# Reading the interface of a minibinder against a DUF7683 protein

The target was a DUF7683 domain-containing protein from Nocardiaceae, and the sequence used may represent just one domain of it.

Target sequence: MWYLDAYEKKSELLTKSYPLRGATTRIIKELIEVDEGYGPVEAAMHEVAPAGLAKFAPYIDVEFLIDFDCIYFVGLFAD

Starting minibinder, 91 residues: RILAQFYFRLEQNGQSRLIKIELIDISKDSATLIIKDKDGKKKEYTVPKDEDFIADGLLIKIVDEGDKPKITISYIDDNGKIQEQSLYVKQ

The target's site combined a strand surface (Asp5, Tyr7, Phe73, Phe77), the Glu12–Leu14 loop and the stretch from Asp35 to Met45. In the starting model, binder Tyr7 and Arg9 reached the strand surface, while the binder's second and eighth strands made backbone hydrogen bonds to the loop and to target Tyr38, respectively. Every structure, gain, loss and tie below was computed rather than measured.

## 1. Q5V + K68R + Y75H

Here was the call for Q5V + K68R + Y75H: predicted binding went up. Binder Lys68 had only grazed target Gly37, whereas the longer arginine hydrogen-bonded to its backbone. Binder positions 5 and 75 had no consistent target contact before or after. No single replacement could be credited, and all three were carried forward in the new incumbent, meaning the best design so far.

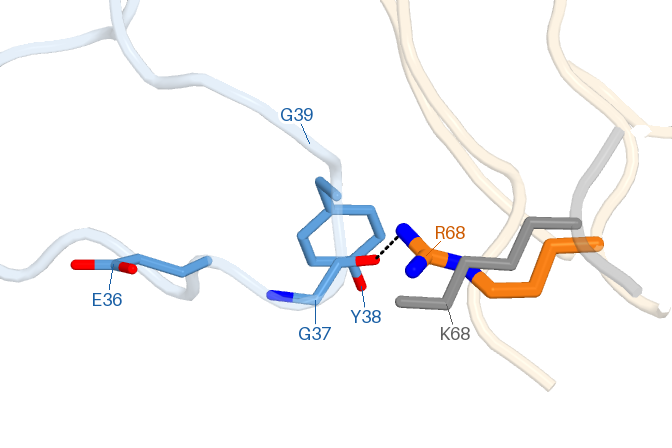
K68R beside target Gly37 and Tyr38, with the old side chain gray, the new one orange and target residues blue. These views use one predicted model apiece and draw its polar contacts as dashes; the description keeps to bonds found in a majority of the models.

## 2. R9W + K90N

For R9W + K90N, the computed call was far worse than the incumbent, with no reliable bound arrangement. Binder Arg9 had formed a salt bridge with target Asp5 and lain against target Tyr7, Met45 and Phe77, while binder Lys90 had paired with target Asp35. Losing both charges, or fitting a rigid indole where a flexible chain had been, may have been responsible.

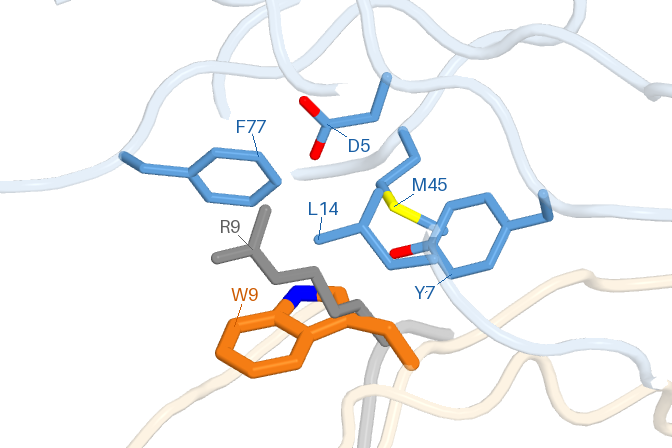
R9W among target Asp5, Tyr7, Met45 and Phe77.

## 3. R9H + R68M + L87V

Consider R9H + R68M + L87V, which sharply worsened predicted binding. The binder could no longer be placed with confidence. Histidine, shorter than arginine and mostly uncharged, plausibly failed to span target Asp5, Met45 and Phe77. However, the binder residues touching target Gly37 and Ala44 changed too, so the blame could not be assigned.

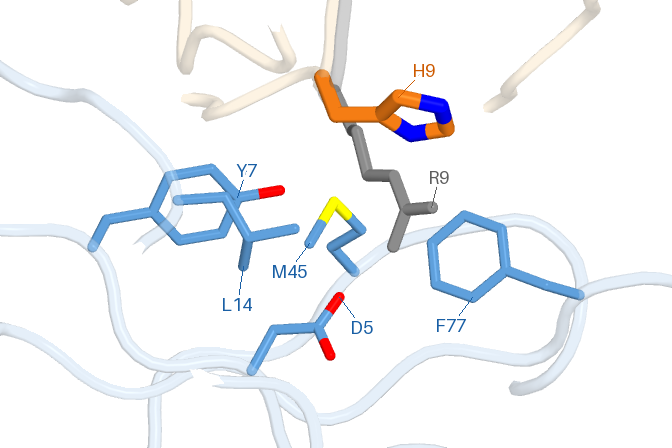
R9H with target Asp5, Tyr7, Met45 and Phe77.

## 4. L87I

The estimate for L87I was that it left binding about unchanged, so it was not kept. Binder Leu87 had rested on target Ala44, whereas isoleucine only brushed target Tyr38. Binder Tyr88 gained contact with target Pro40, so one small nonpolar contact may have offset another.

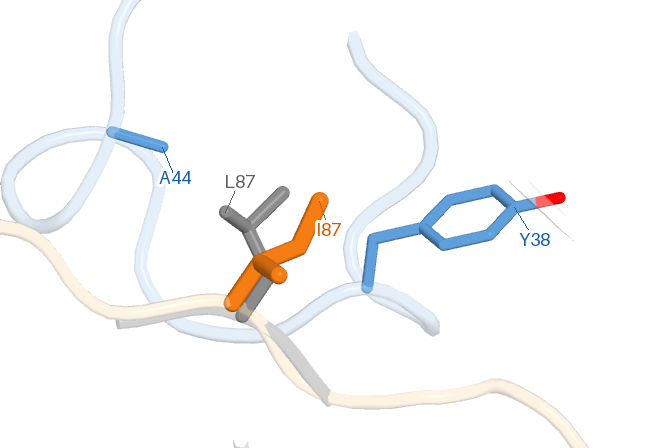
L87I near target Tyr38 and Ala44.

## 5. L18I + Y88E

With L18I + Y88E, the binder ranked below the incumbent in predicted binding. Binder Ile18 kept leucine's backbone bond to target Glu12 and its contacts with target Tyr7 and Phe73, and added packing against Glu12 and Met45. Binder Glu88 kept the backbone bond to target Tyr38 but no longer nestled against it, and binder Lys90 lost packing against target Asp35. A new negative charge near this acidic stretch may have hurt, though the replacements were not separated.

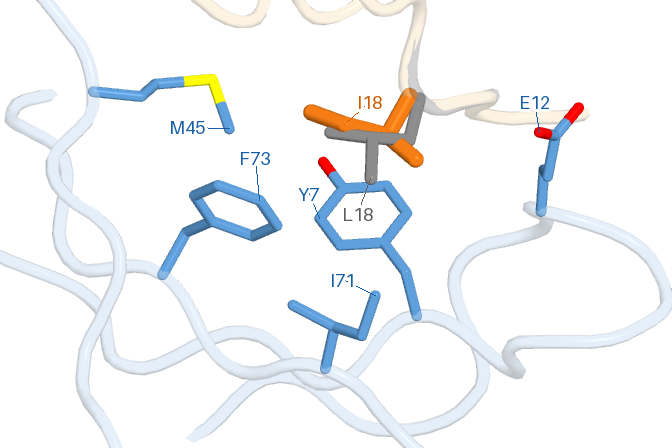
L18I among target Tyr7, Glu12, Met45 and Phe73.

## 6. Q15V + S16I

The call for Q15V + S16I was that modelled binding stayed flat, and the incumbent stood. Binder Val15 still touched target Leu13. Binder Ile16 retained the backbone bond to target Leu14 and also reached target Tyr7. Meanwhile, binder Arg9 lost its bridge to target Asp5 and its contact with target Tyr7, and binder Gln85 lost target Ala44. That salt bridge was apparently dispensable here, perhaps offset by the new nonpolar contact.

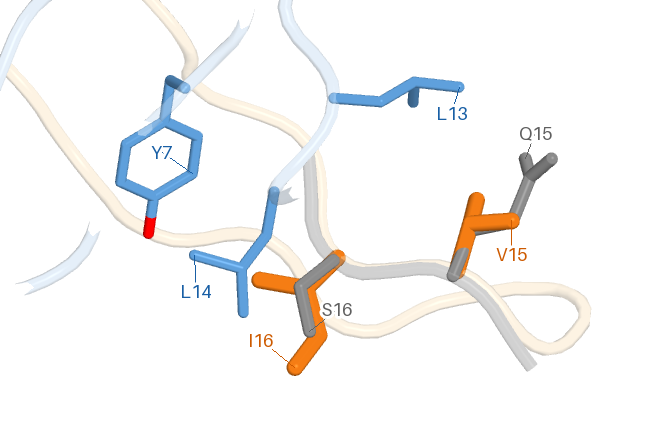
S16I and Q15V alongside target Tyr7, Leu13 and Leu14.

## 7. L87F

L87F drew a computed call of no real difference and was not adopted. Phenylalanine met target Ala44 as leucine had. Binder Tyr88 gained target Pro40 but lost its backbone bond to target Tyr38, and binder Gln85 parted from target Ala44. The larger ring seemed to reshuffle contacts without net benefit.

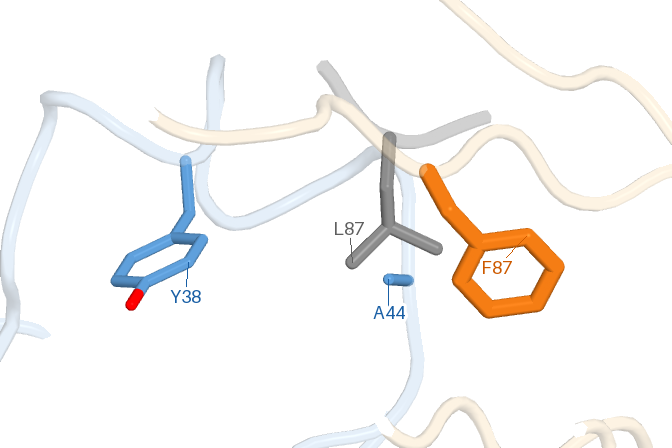
L87F beside target Tyr38 and Ala44.

## 8. R68L

Take R68L, which left predicted binding essentially alone. Leucine has no side-chain donor, and the hydrogen bond to target Gly37 disappeared. This suggested that the bond contributed little and was a doubtful explanation for the first variant's gain. The incumbent kept Arg68.

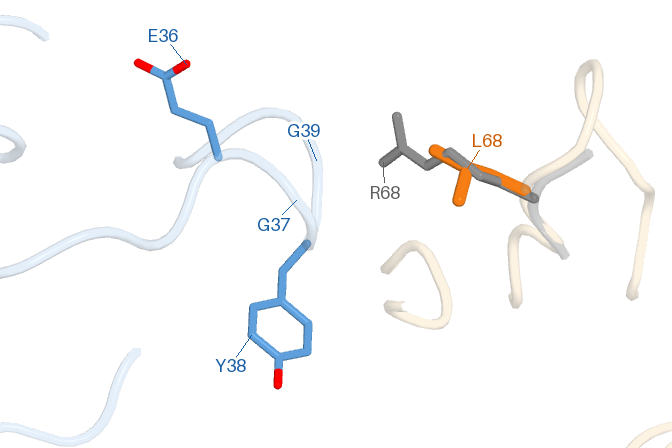
R68L next to target Glu36, Gly37 and Tyr38.

## 9. Y7L

The prediction for Y7L was that it greatly weakened binding, leaving no trustworthy model of the complex. Binder Tyr7 had leaned on target Phe73. As a lone replacement, this tied the loss to one position. Leucine is hydrophobic too, so the aromatic ring's reach and flat face, or possibly its hydroxyl, seemed to matter.

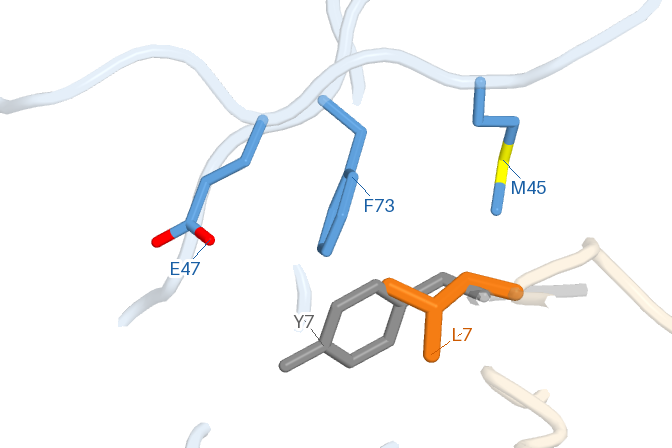
Y7L with target Met45, Glu47 and Phe73.

## 10. Q85K

With Q85K, the binder ranked above the incumbent in predicted binding and took its place. Binder Lys85 kept glutamine's contacts with target Ala44 and Met45, added Phe77 and hydrogen-bonded to the backbone of Leu76. Nearby, binder Gln83 met target Ala78 and bonded to its backbone, and binder Lys81 reached target Asp79, although binder Lys90 lost packing against target Asp35. Lysine's long aliphatic stem and terminal donor probably suited a nonpolar patch edged by exposed backbone.

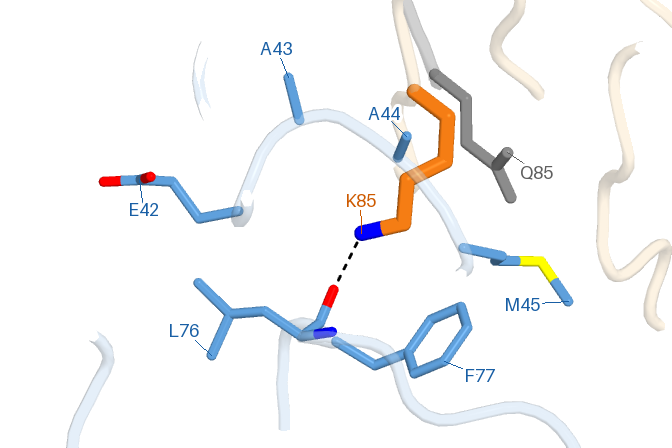
Q85K among target Ala44, Met45, Leu76 and Phe77.

## 11. F6I + K28E

Here was the call for F6I + K28E: computed binding rose, and both replacements joined the incumbent. Neither position touched the target consistently, before or after. The only new contact was between binder Gln83 and target Phe77, so the contacts did not really explain the gain.

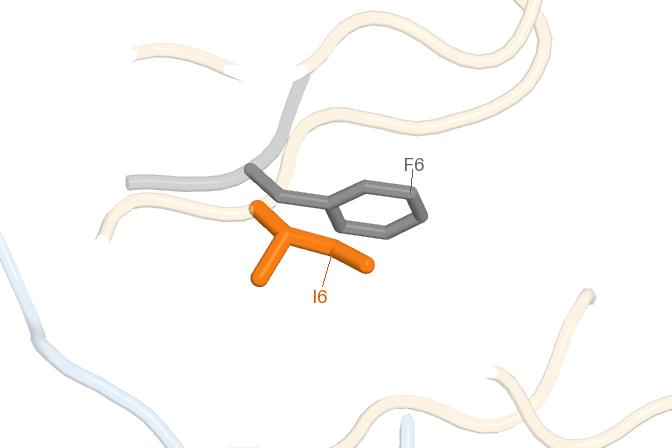
F6I, with no target residue close enough to be drawn.

## 12. R9M + L18K + R68V

For R9M + L18K + R68V, the predicted verdict was far worse, and no dependable binding mode emerged. Methionine removed the charge facing target Asp5, lysine put a charge where binder Leu18 had covered target Tyr7 and Phe73, and valine could not replace arginine's bond to target Gly37. Since R68L had been tolerated, the first two were the likelier culprits.

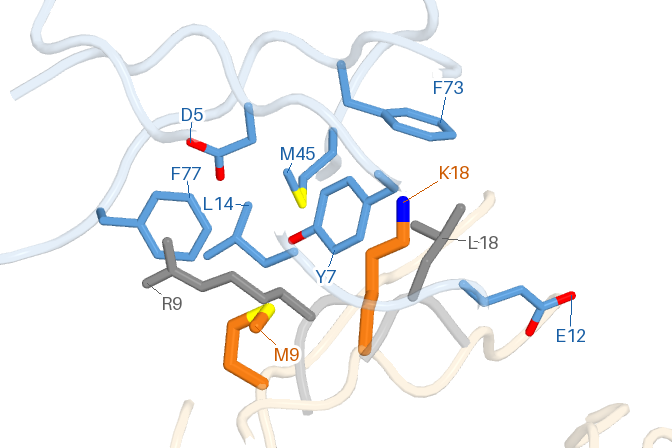
L18K and R9M with target Asp5, Tyr7, Phe73 and Phe77.

## 13. L10Y + L87Y

Consider L10Y + L87Y, which made expected binding much worse. Binder Leu87, by then resting on target Tyr38, gave way to a tyrosine with no lasting target contact, and position 10 had none in either form. Binder Tyr88 lost its backbone bond to target Tyr38 and binder Gln83 lost target Phe77, while binder Gln15 gained target Leu13. L87F had shed the same backbone bond harmlessly, so these changes hardly explained so large a drop.

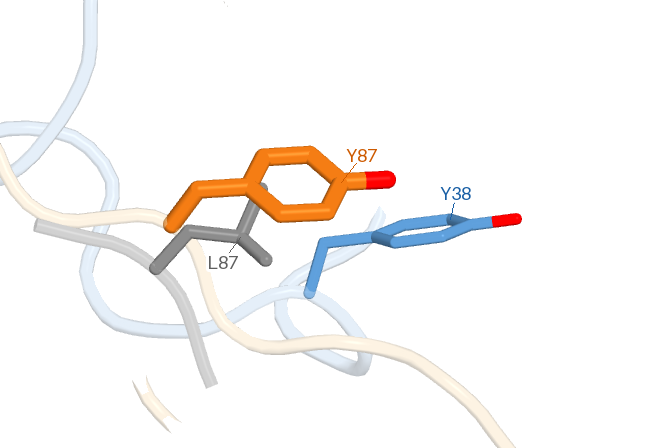
L87Y beside target Tyr38.

## 14. I24T

The estimate for I24T was that binding stayed about the same, and it was not carried forward. Neither isoleucine nor the smaller, more polar threonine engaged the target steadily from this spot on the binder's second strand, which fitted the neutral result.

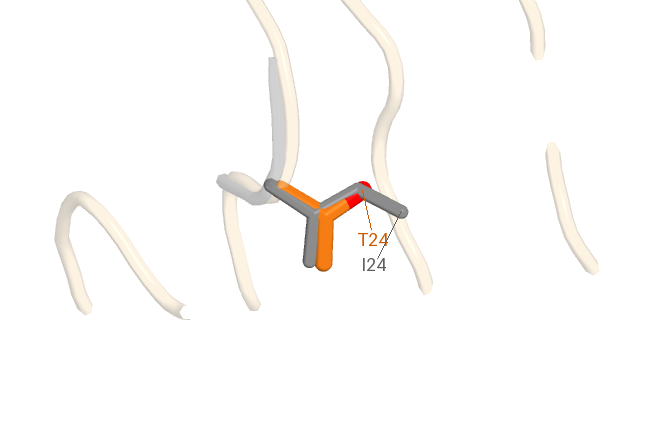
I24T, with no target residue near enough to show.

## 15. D56E

With D56E, the binder ranked alongside the incumbent in modelled binding and did not displace it. This binder loop residue kept its charge, grew by one methylene and still had no stable contact with the target.

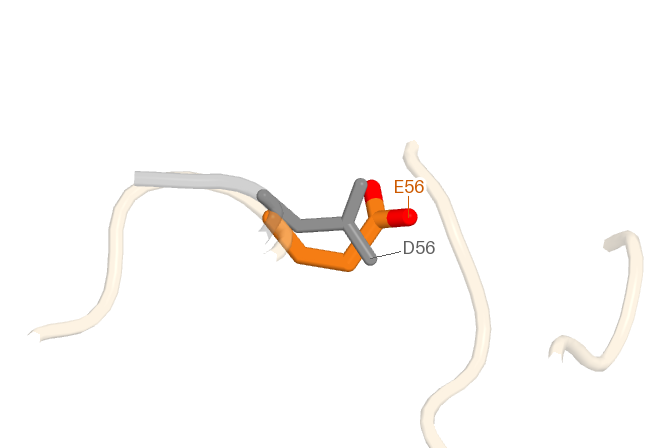
D56E, with no target residue within drawing range.

## 16. L18I + Y88K

The call for L18I + Y88K was flat predicted binding, so the incumbent stayed. Binder Ile18 made the same contacts as in variant 5. Binder Lys88 held the backbone bond to target Tyr38 but gave up tyrosine's packing against target Tyr38 and Gly39. The contrast with L18I + Y88E pointed to negative charge, more than ring loss, as the earlier problem, although the incumbent had changed in between.

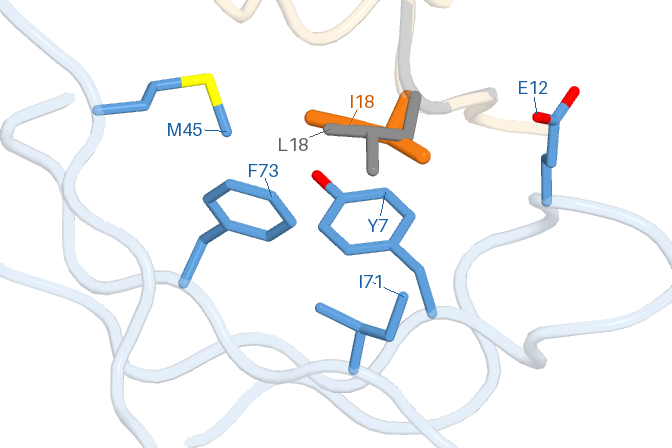
L18I with target Tyr7, Glu12, Met45 and Phe73.

## The resulting design and what the target wants

The best design was variant 11, which carried Q5V + F6I + K28E + K68R + Y75H + Q85K. It ranked far above the start in predicted binding, and its interface was modelled with confidence.

Final sequence: RILAVIYFRLEQNGQSRLIKIELIDISEDSATLIIKDKDGKKKEYTVPKDEDFIADGLLIKIVDEGDRPKITISHIDDNGKIQEKSLYVKQ

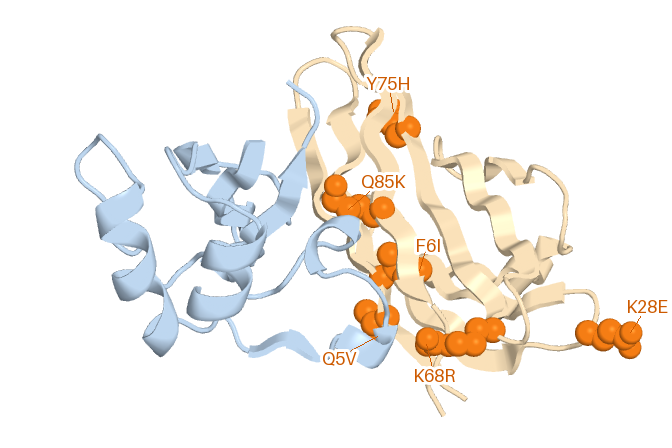
The whole final complex, with the target pale blue, the binder pale orange and side chains that differ from the start as orange spheres.

The predictions favored tyrosine at binder position 7, against target Phe73 and Met45, and a long, positive arginine at 9, across target Asp5, Tyr7, Met45 and Phe77. Every variant lacking Arg9 fared far worse, though each carried other replacements. They also favored an aliphatic residue at binder position 18 and lysine at 85, with backbone bonds from binder Ser16, Leu18, Ser86 and Tyr88 framing the interface. Binder Lys36 and Lys90 paired with target Glu12 and Asp35, but neither was tested alone.

Binder positions 15, 16 and 68 tolerated nonpolar replacements, and 87 accepted isoleucine or phenylalanine. The predictions argued most directly against leucine at binder position 7 and, from combined replacements only, against replacing Arg9, placing lysine at 18 or glutamate at 88, and pairing tyrosines at 10 and 87.